# A nanobody against a Flavobacterium Hpt domain-containing protein

The target was an Hpt domain-containing protein from Flavobacterium.

Target sequence: MKEIPNLEYINQLSKANLELKKRLITVLKTEFPNEVKIYETNMASYHYKEAAENVHKLKHKIALLGLEKGYDITRNFEEQLKKDRNESQGEFEKILINIKIFLDKL

Starting nanobody, numbered sequentially along the chain: QVQLVEYGGGSVQAGGYLRLSCVASGSIDDLLGMGWYRQAPGKERELVASILVFGPTYYADSVKGRFTISRDNAKNTVYLQMNSLKPEDTAVYYCAALTYRSLEGLYWGQGTQVTVSS

In silico complex, binder last:
Amino acid sequence: MKEIPNLEYINQLSKANLELKKRLITVLKTEFPNEVKIYETNMASYHYKEAAENVHKLKHKIALLGLEKGYDITRNFEEQLKKDRNESQGEFEKILINIKIFLDKL
Amino acid sequence: QVQLVEYGGGSVQAGGYLRLSCVASGSIDDLLGMGWYRQAPGKERELVASILVFGPTYYADSVKGRFTISRDNAKNTVYLQMNSLKPEDTAVYYCAALTYRSLEGLYWGQGTQVTVSS
């Protein structure tokens, strides 16, 4: 089964506070595209150590959006980049596309 | 399982300050955020401040400009600096945490009493 980005954790965190929920969604819609752009720049330049830091920040947003398998894939990809490897790049970048599609519809 | 322990509560005169801390332990690799709630007698528990693991913070209107939340990632500790305290801030303050792997809702500490006298 393919998992889908969702607001389940955001709803748990913000349950009694609609303003917090709106703020969390705004943070994701603002920060995610910028962080992906930086990641892509570092990967294109083969700056894998810097890309690992970008992936680390994206990992937390992936988790907040409820992507449990995506979090594990992202954690593994982060570790690969720290060792100058990139085997999971394709899987990771599919996760980013799915998140972009989800955030665009919000 | 995440365990949360609060420190730093006590009594202070109005206009004073306190600094609360909350140390998280257990299955903490999956933390997404932490925060502070408070509950005065006869009232519902309300969110005071929160901080996501990647940095963004939130404050209730009643504490903006007076309270500051911060996180020390190396120590898995969240702090609440409380300045310009008012008698209305008197409450039990609870640390809370949200983790990625649990759909059980927030984890809670046992609470620490803050009393602000006029």

Every structure and binding effect described here was computed, and none was measured.

## CDR2 and the target's His60

Let's begin in the binder's CDR2 with Val53→Lys, replacing a valine that rested against the target's His60. Predicted binding was weaker than for the starting design, our baseline, and the mutant could not be placed reliably. A long, charged side chain probably suited this spot poorly, especially with the target's Lys61 next to that histidine.

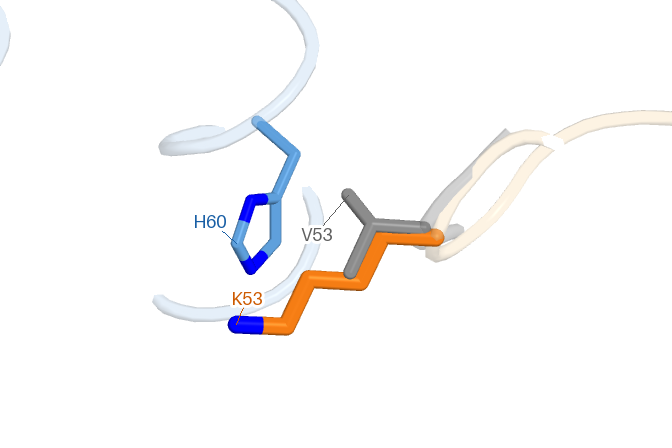
Val53→Lys beside the target's His60, with the old side chain in gray, the new one in orange and target residues in blue. Each close-up shows one of several predicted models, with close polar atoms joined by dashes; the discussion ignores those that don't recur across predictions.

The next mutant combined Leu52→Phe, Val53→Thr and Phe54→Gln. Leu52 had touched the target's Leu24, Val53 its His60, and Phe54 its His60, Lys61 and Leu64. This too gave weaker predicted binding, with an uncertain pose, and the baseline stayed. Polar groups at 53 and 54 may have cost hydrophobic contact, though the larger ring at 52 could also have interfered.

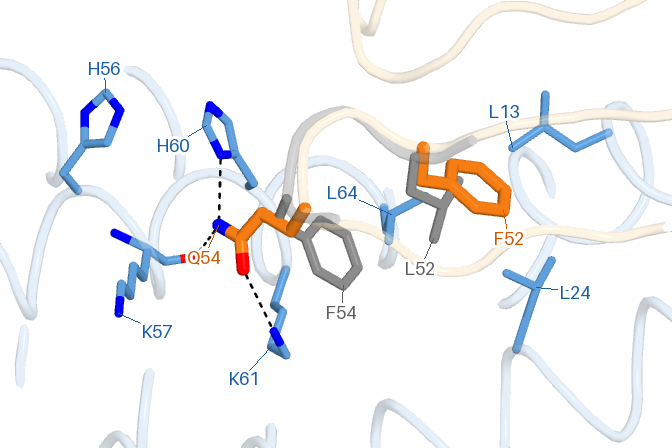
Phe54→Gln and Leu52→Phe, with target residues including Leu24, His60, Lys61 and Leu64.

## The loops around the target's Tyr9 and Leu24

Now take Val53→Ile with two CDR3 mutations, Tyr100→Phe and Leu103→Ile. Val53 lay against the target's His60, while Tyr100 met its Tyr9, Ala63, Glu68 and Tyr71 and hydrogen-bonded to the Glu68 backbone. Leu103 had no lasting contact.

Predicted binding was stronger, and this mutant became the baseline. Ile53 kept His60, and Ile103 stayed clear of the target. Phe100 gave up the hydrogen bond but kept the ring's neighbors and added the target's Gly66, while the binder's Leu32 lost the target's Leu64. The hydroxyl seemed dispensable, but no single mutation could be credited.

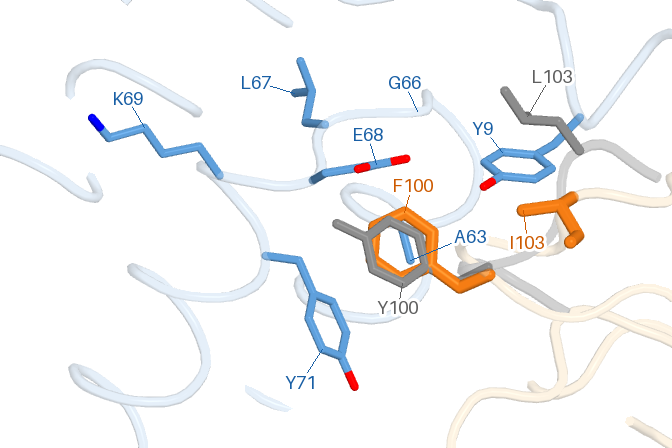
Tyr100→Phe and Leu103→Ile, with the target's Tyr9, Ala63, Gly66, Glu68 and Tyr71 among the residues drawn.

Leu32→Gly in CDR1 came with Leu52→Pro and Pro56→Gly. The leucines had contacted the target's Tyr9 and Ala63, and its Leu24, respectively, and the proline its Val27. Predicted binding was much weaker, and no dependable pose emerged. Glycine removes a side chain and proline restricts the backbone, so both contact surface and loop shape may have suffered.

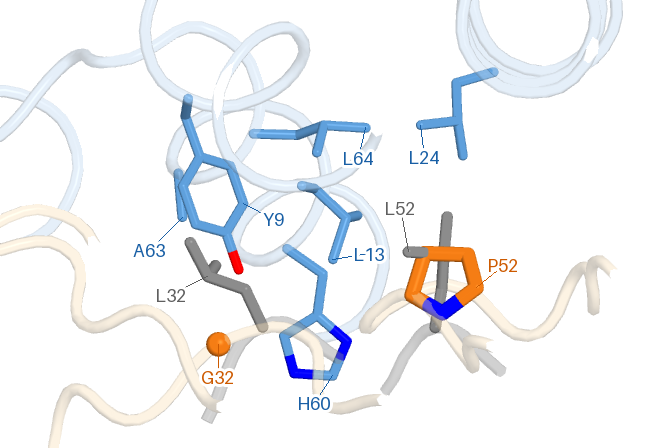
Leu32→Gly and Leu52→Pro, with target residues including Tyr9, Leu24 and Ala63.

Leu32→Gly appeared again, with Phe54→Leu and Phe100→Leu. Leu32 and Phe100 shared the target's Tyr9 and Ala63, Phe100 also reached Gly66, Glu68 and Tyr71, and Phe54 covered His60, Lys61 and Leu64. The result was far weaker predicted binding, without a trustworthy placement. Shrinking side chains in all three loops may have removed too much surface at once, which said little about any one mutation.

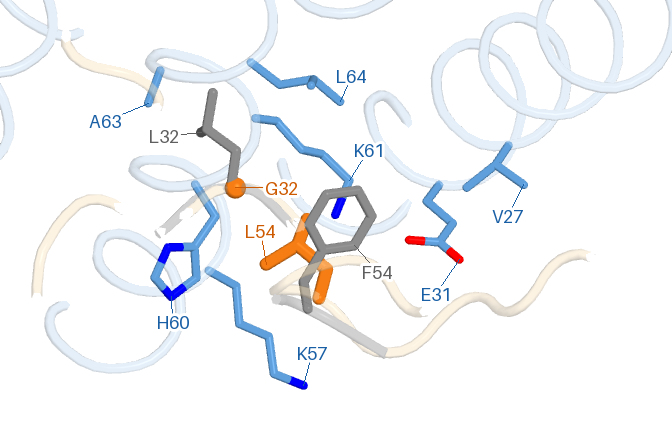
Phe54→Leu and Leu32→Gly, laid onto the baseline's pose, with target residues including His60, Lys61, Ala63 and Leu64.

What about Leu52→Arg alone, at the contact with the target's Leu24? Predicted binding became much weaker, and the pose was unresolved. Here the mutation was isolated, and the likely problem was a bulky, charged group among the target's leucines, with nothing to compensate for its loss of water.

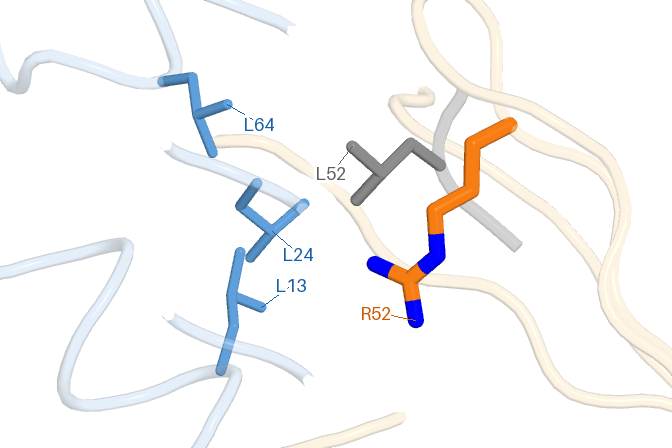
Leu52→Arg near the target's Leu13, Leu24 and Leu64.

Next came Tyr58→Phe, Phe100→Asn and Ser102→Arg. Tyr58 hydrogen-bonded to the target's Asn17 and leaned on Leu20 and Arg23. Phe100 occupied the patch between the target's Tyr9 and Tyr71, and Ser102 only grazed Tyr9.

Predicted binding was about the same, so the baseline stood. Phe58 lost the hydrogen bond but reached the target's Leu24. Asn100 kept Ala63 and made a backbone hydrogen bond to Tyr9, and Arg102 remained marginal. The binder's Leu98 lost the target's Leu13, and Arg101 lost contacts with Glu68. Gains may have offset losses, but evidently a ring at 100 was not essential in this combination.

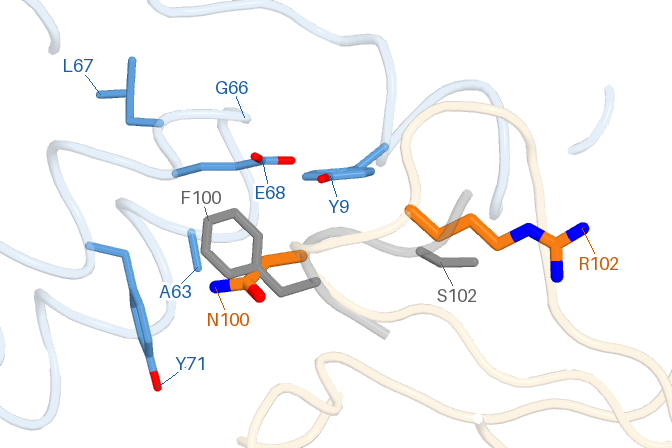
Phe100→Asn and Ser102→Arg, with target residues including Tyr9, Ala63, Glu68 and Tyr71.

Another mutant joined Leu32→Phe, Tyr59→Leu and Thr99→Ile. Leu32 sat against the target's Tyr9 and Ala63, whereas Tyr59 merely brushed its Arg23 and Thr99 its Tyr9. Much weaker predicted binding followed, with no reliable pose. A ring may have fitted poorly at 32, although the peripheral mutations could have disturbed the loops too.

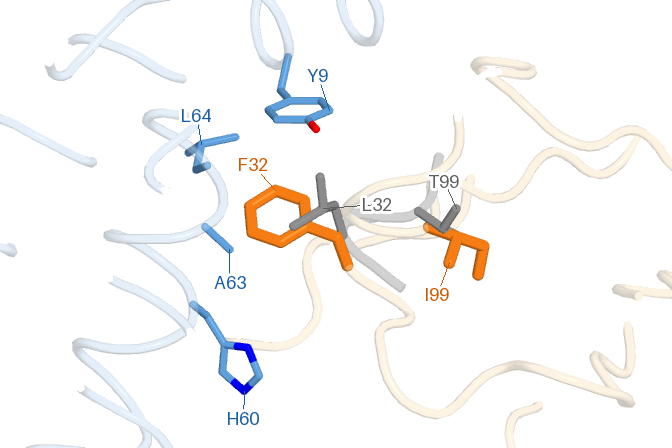
Leu32→Phe and Thr99→Ile, with the target's Tyr9, His60, Ala63 and Leu64.

## The target's Leu13 and the helix carrying Leu20 to Val27

Leu52→Tyr and Leu98→Ile altered the leucine touching the target's Leu24 and the one touching its Tyr9, Gln12 and Leu13. Predicted binding was weaker, and the complex was modelled with little confidence. Tyrosine adds bulk and isoleucine branches closer to the backbone, so either could have spoiled a close fit.

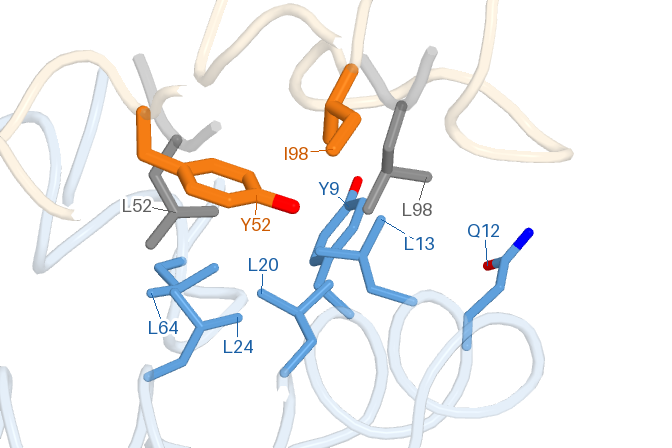
Leu98→Ile and Leu52→Tyr, with target residues including Tyr9, Gln12, Leu13 and Leu24.

Pro56→Val, on its own, replaced the proline lying against the target's Val27. It left predicted binding essentially unchanged and was not kept. Val56 touched the target's Arg23 and Leu24 as well as Val27, but the binder's Tyr58 lost Arg23, and its Tyr37 lost a hydrogen bond to the target's Leu13 backbone. The changes may simply have cancelled.

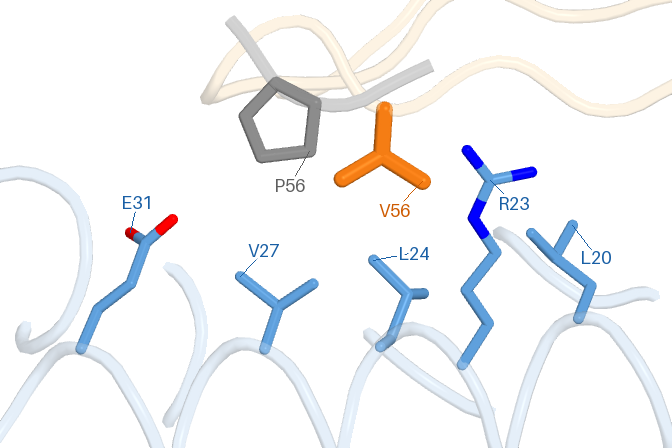
Pro56→Val, with target residues including Arg23, Leu24 and Val27.

Consider Gly33→Arg, Ile53→Leu and Leu98→Met together. Gly33 was just within reach of the target's Leu13, Ile53 met His60, and Leu98 met Tyr9, Gln12 and Leu13. Predicted binding came out far weaker, and the mutant found no convincing position. Arginine in a space previously filled by glycine was a plausible cause, though the other mutations could not be cleared.

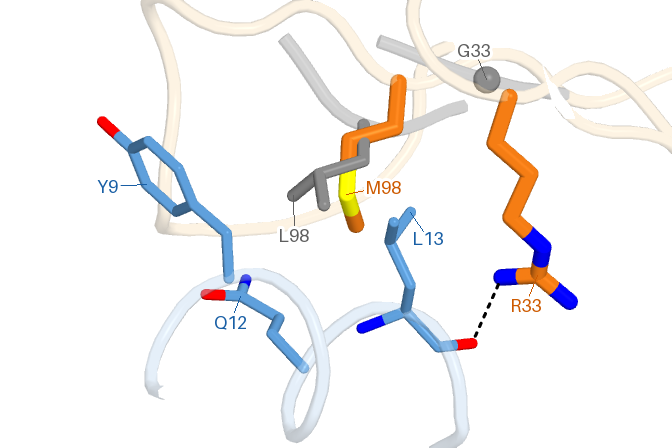
Leu98→Met and Gly33→Arg beside the target's Tyr9, Gln12 and Leu13.

Then came Tyr58→Leu, Leu98→Ala and Gly105→Asp. Tyr58 had engaged the target's Asn17, Leu20 and Arg23, Leu98 its Tyr9, Gln12 and Leu13, and Gly105 had skimmed Gln12. This mutant had weaker predicted binding and a doubtful pose. Alanine may have left a gap at 98, and aspartate could have strained the loop at 105.

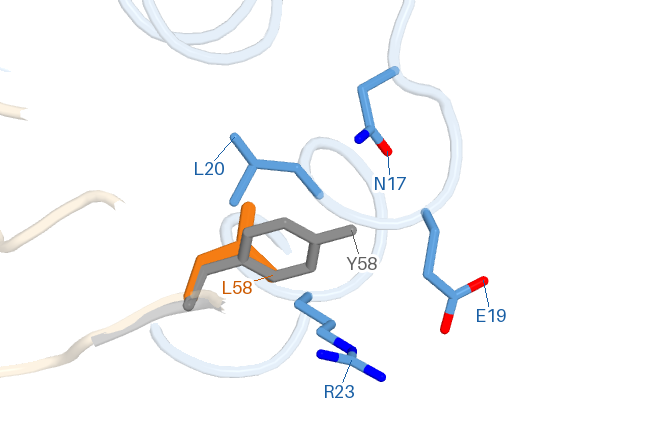
Tyr58→Leu, laid onto the baseline's pose, with the target's Asn17, Glu19, Leu20 and Arg23.

## Around the target's Tyr71

Back in CDR1, Asp30→Leu replaced an aspartate that hardly reached the target's Tyr71. Predicted binding was much stronger, giving us a new baseline. Leu30 settled against Tyr71, although elsewhere the binder's Asp61 came near the target's like-charged Glu19. Since this was the only mutation, the credit was clear. A hydrophobic side chain probably suited this edge of the interface better than a charge that prefers water.

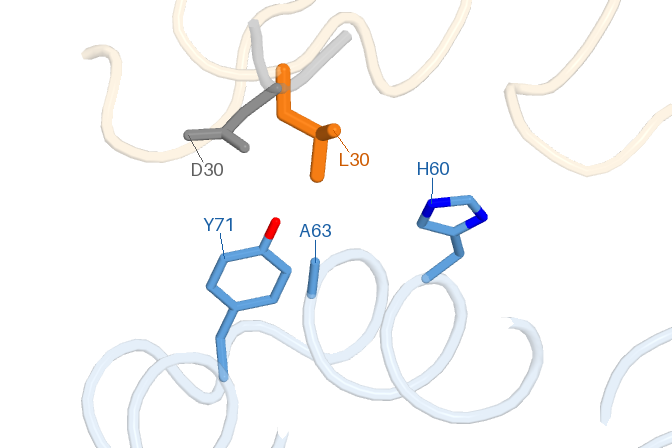
Asp30→Leu with the target's His60, Ala63 and Tyr71.

The following mutant carried Leu30→Ile, Phe54→Glu and Arg101→Tyr. Leu30 touched the target's Tyr71, and Phe54 its Lys61 and Leu64. Arg101 formed salt bridges with the target's Glu68 and Asp72 and hydrogen bonds involving backbone at Tyr9 and Glu68, though it also lay near the positive Arg75. Predicted binding was far weaker, with the pose left in doubt. Burying a carboxylate at 54 and removing the salt bridges were both plausible costs.

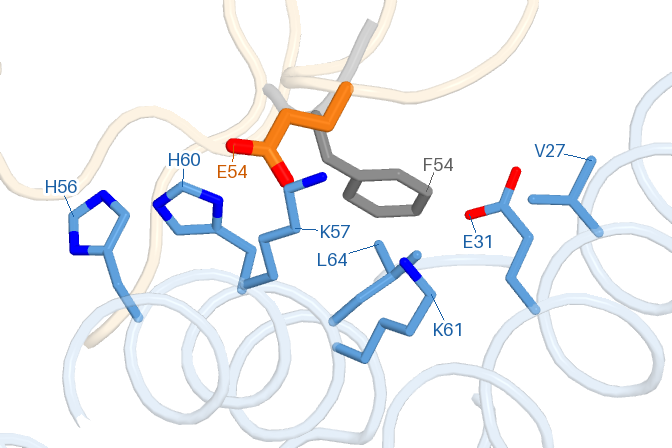
Phe54→Glu, with target residues including Val27, Glu31, Lys61 and Leu64.

## From the target's Asn17 to its Leu64

Pro56→Val returned, now with Tyr58→Asp. The proline touched the target's Val27, and the tyrosine hydrogen-bonded to Asn17 while contacting Glu19, Leu20 and Arg23. The pair gave stronger predicted binding and was carried forward.

Val56 met the target's Arg23 and Leu24, and Asp58 kept Asn17 and Leu20. The binder's Leu32 and Leu52 both gained the target's Leu13, and Leu52 also gained Leu20. Meanwhile, Leu30 lost the target's Tyr71, Leu32 its Ala63, and Leu47 its Leu20. A smaller residue at 58 that could still hydrogen-bond may have let the binder reseat. Valine alone had been neutral, but on an earlier baseline, so aspartate's share remained uncertain.

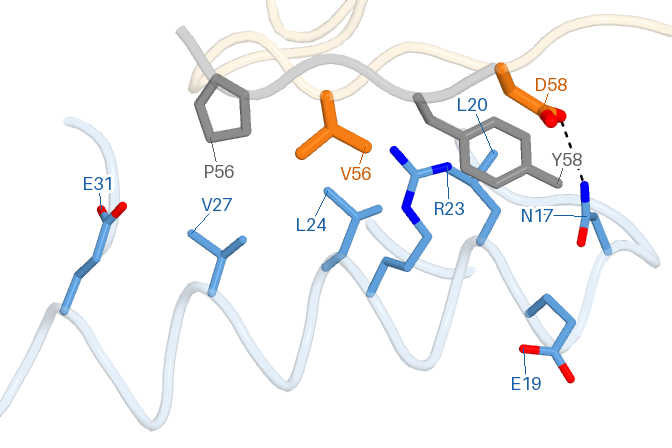
Tyr58→Asp and Pro56→Val, with target residues including Asn17, Leu20, Arg23, Leu24 and Val27.

Now for Leu31→Ile, Phe54→Leu and Glu104→Arg. Of the old residues, only Phe54 had steady contacts, with the target's Val27, His60, Lys61 and Leu64. Predicted binding was stronger, and the baseline took all three mutations.

Leu54 gave up the target's His60 and added Leu24 and Leu28, while the binder's Ile53 picked up His60. Ile31 and Arg104 made no lasting contact. Leucine seemed to nest well among these aliphatic side chains, though indirect effects of the other mutations remained possible. Its earlier appearance alongside Gly32 and Leu100 showed how much context could matter.

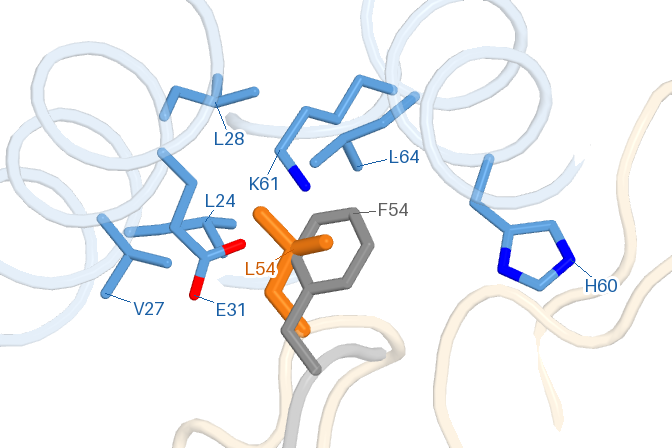
Phe54→Leu, with target residues including Leu24, Val27, Leu28, Lys61 and Leu64.

## CDR1 and CDR3 over the target's Tyr9 and Leu13

Gly33→Ala added just a methyl group where the glycine skirted the target's Leu13. Predicted binding was weaker, so glycine stayed. Ala33 itself scarcely touched Leu13, but the binder's Leu32, Leu52 and Ile53 lost the target's Leu13, Leu20 and Leu64, respectively. Asp29 gained a salt bridge to the target's Arg75, and Leu98 a contact with Gln12. Even this small addition may have shifted the hydrophobic center, consistent with the earlier arginine mutant.

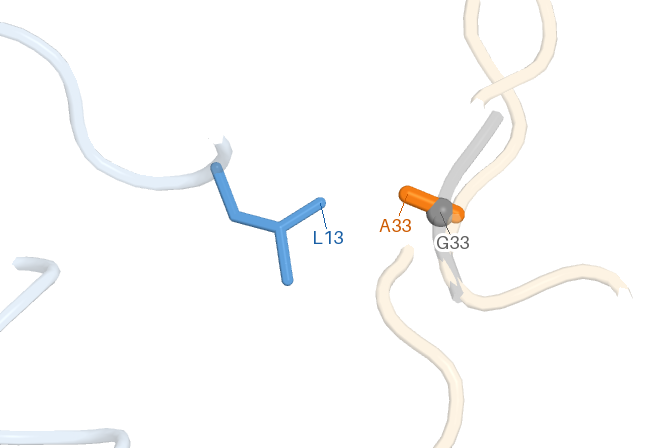
Gly33→Ala beside the target's Leu13.

Leu54→Phe was combined with Phe100→Ile and Arg101→Tyr. Leu54 contacted the target's Leu24, Val27, Leu28, Lys61 and Leu64, and Phe100 its Tyr9, Ala63, Glu68 and Tyr71. Arg101 touched the target's Glu68, made a backbone hydrogen bond to Tyr9 and formed a salt bridge with Asp72.

Predicted binding proved much weaker. Phe54 traded the target's Leu24 and Leu28 for His60, and Ile100 kept only Ala63 and Tyr71. Tyr101 reached Tyr71, but offered Asp72 a hydrogen bond in place of the salt bridge. These losses, with Val56 leaving the target's Arg23, apparently outweighed the new contacts from the binder's Asp29 to Tyr71 and Arg75.

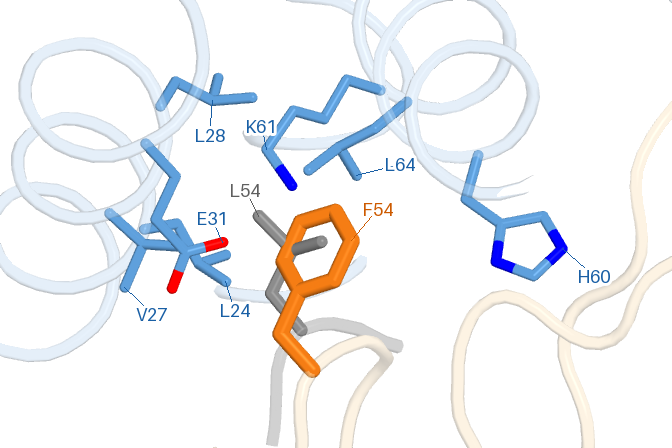
Leu54→Phe, with target residues including Leu24, Leu28, His60 and Leu64.

Leu30→Phe and Leu32→Trp enlarged two CDR1 side chains. By now Leu30 rested on the target's His60, and Leu32 on its Tyr9 and Leu13. Predicted binding was far weaker, and the baseline was retained.

Yet Phe30 added the target's Ala63 and Tyr71, Trp32 added Ala63 and Leu64, and the binder's Asp29 and Val56 also gained contacts. Arg101 lost its hold on the target's Tyr9 and Glu68, so the rings may have crowded CDR3. The contacts alone did not explain so large a change.

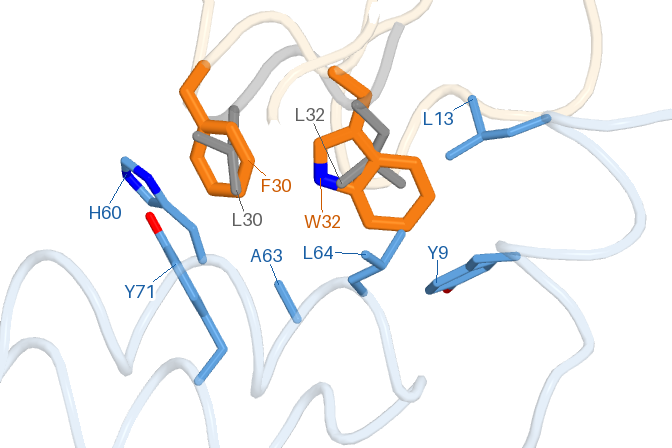
Leu32→Trp and Leu30→Phe, with the target's Tyr9, Leu13, His60, Ala63, Leu64 and Tyr71.

## The interface as a whole

The best design carried Asp30→Leu, Leu31→Ile, Val53→Ile, Phe54→Leu, Pro56→Val, Tyr58→Asp, Tyr100→Phe, Leu103→Ile and Glu104→Arg. Its predicted binding was much stronger than that of the starting nanobody, and its interface was modelled with confidence.

Final sequence: QVQLVEYGGGSVQAGGYLRLSCVASGSIDLILGMGWYRQAPGKERELVASILILGVTDYADSVKGRFTISRDNAKNTVYLQMNSLKPEDTAVYYCAALTFRSIRGLYWGQGTQVTVSS

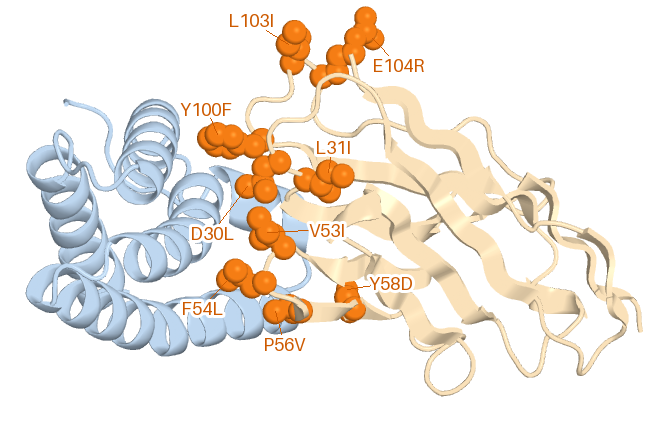
The final complex, with the target in pale blue, the binder in pale orange and side chains that differ from the start as orange spheres.

So what did this target want? The predictions favored medium-sized aliphatic side chains over its hydrophobic helical surface. The binder's Leu32, Leu52 and Leu98 converged on the target's Leu13, with glycine at 33 apparently leaving them room. Leu54 reached the target's Leu24, Val27, Leu28 and Leu64, flanked by Ile53 and Val56. Leu30, finally against the target's His60, gave the clearest gain from a single mutation.

At the edges, the favored design paired Asp58 with the target's Asn17, the Thr57 backbone with its Arg23, and Arg101 with its Asp72. Phe100 covered the target's Tyr9, Ala63, Glu68 and Tyr71, although asparagine was tolerated there in one combination.

The predictions disfavored a positive charge at binder positions 52 and 53, and even a methyl group at 33. With less certainty, because these mutations came in groups, they also disfavored rings at 30, 32 and 52, glycine at 32, polar residues at 54, and replacing Leu98 or Arg101. Overall, they favored side chains that fitted closely over larger ones that simply touched more of the target.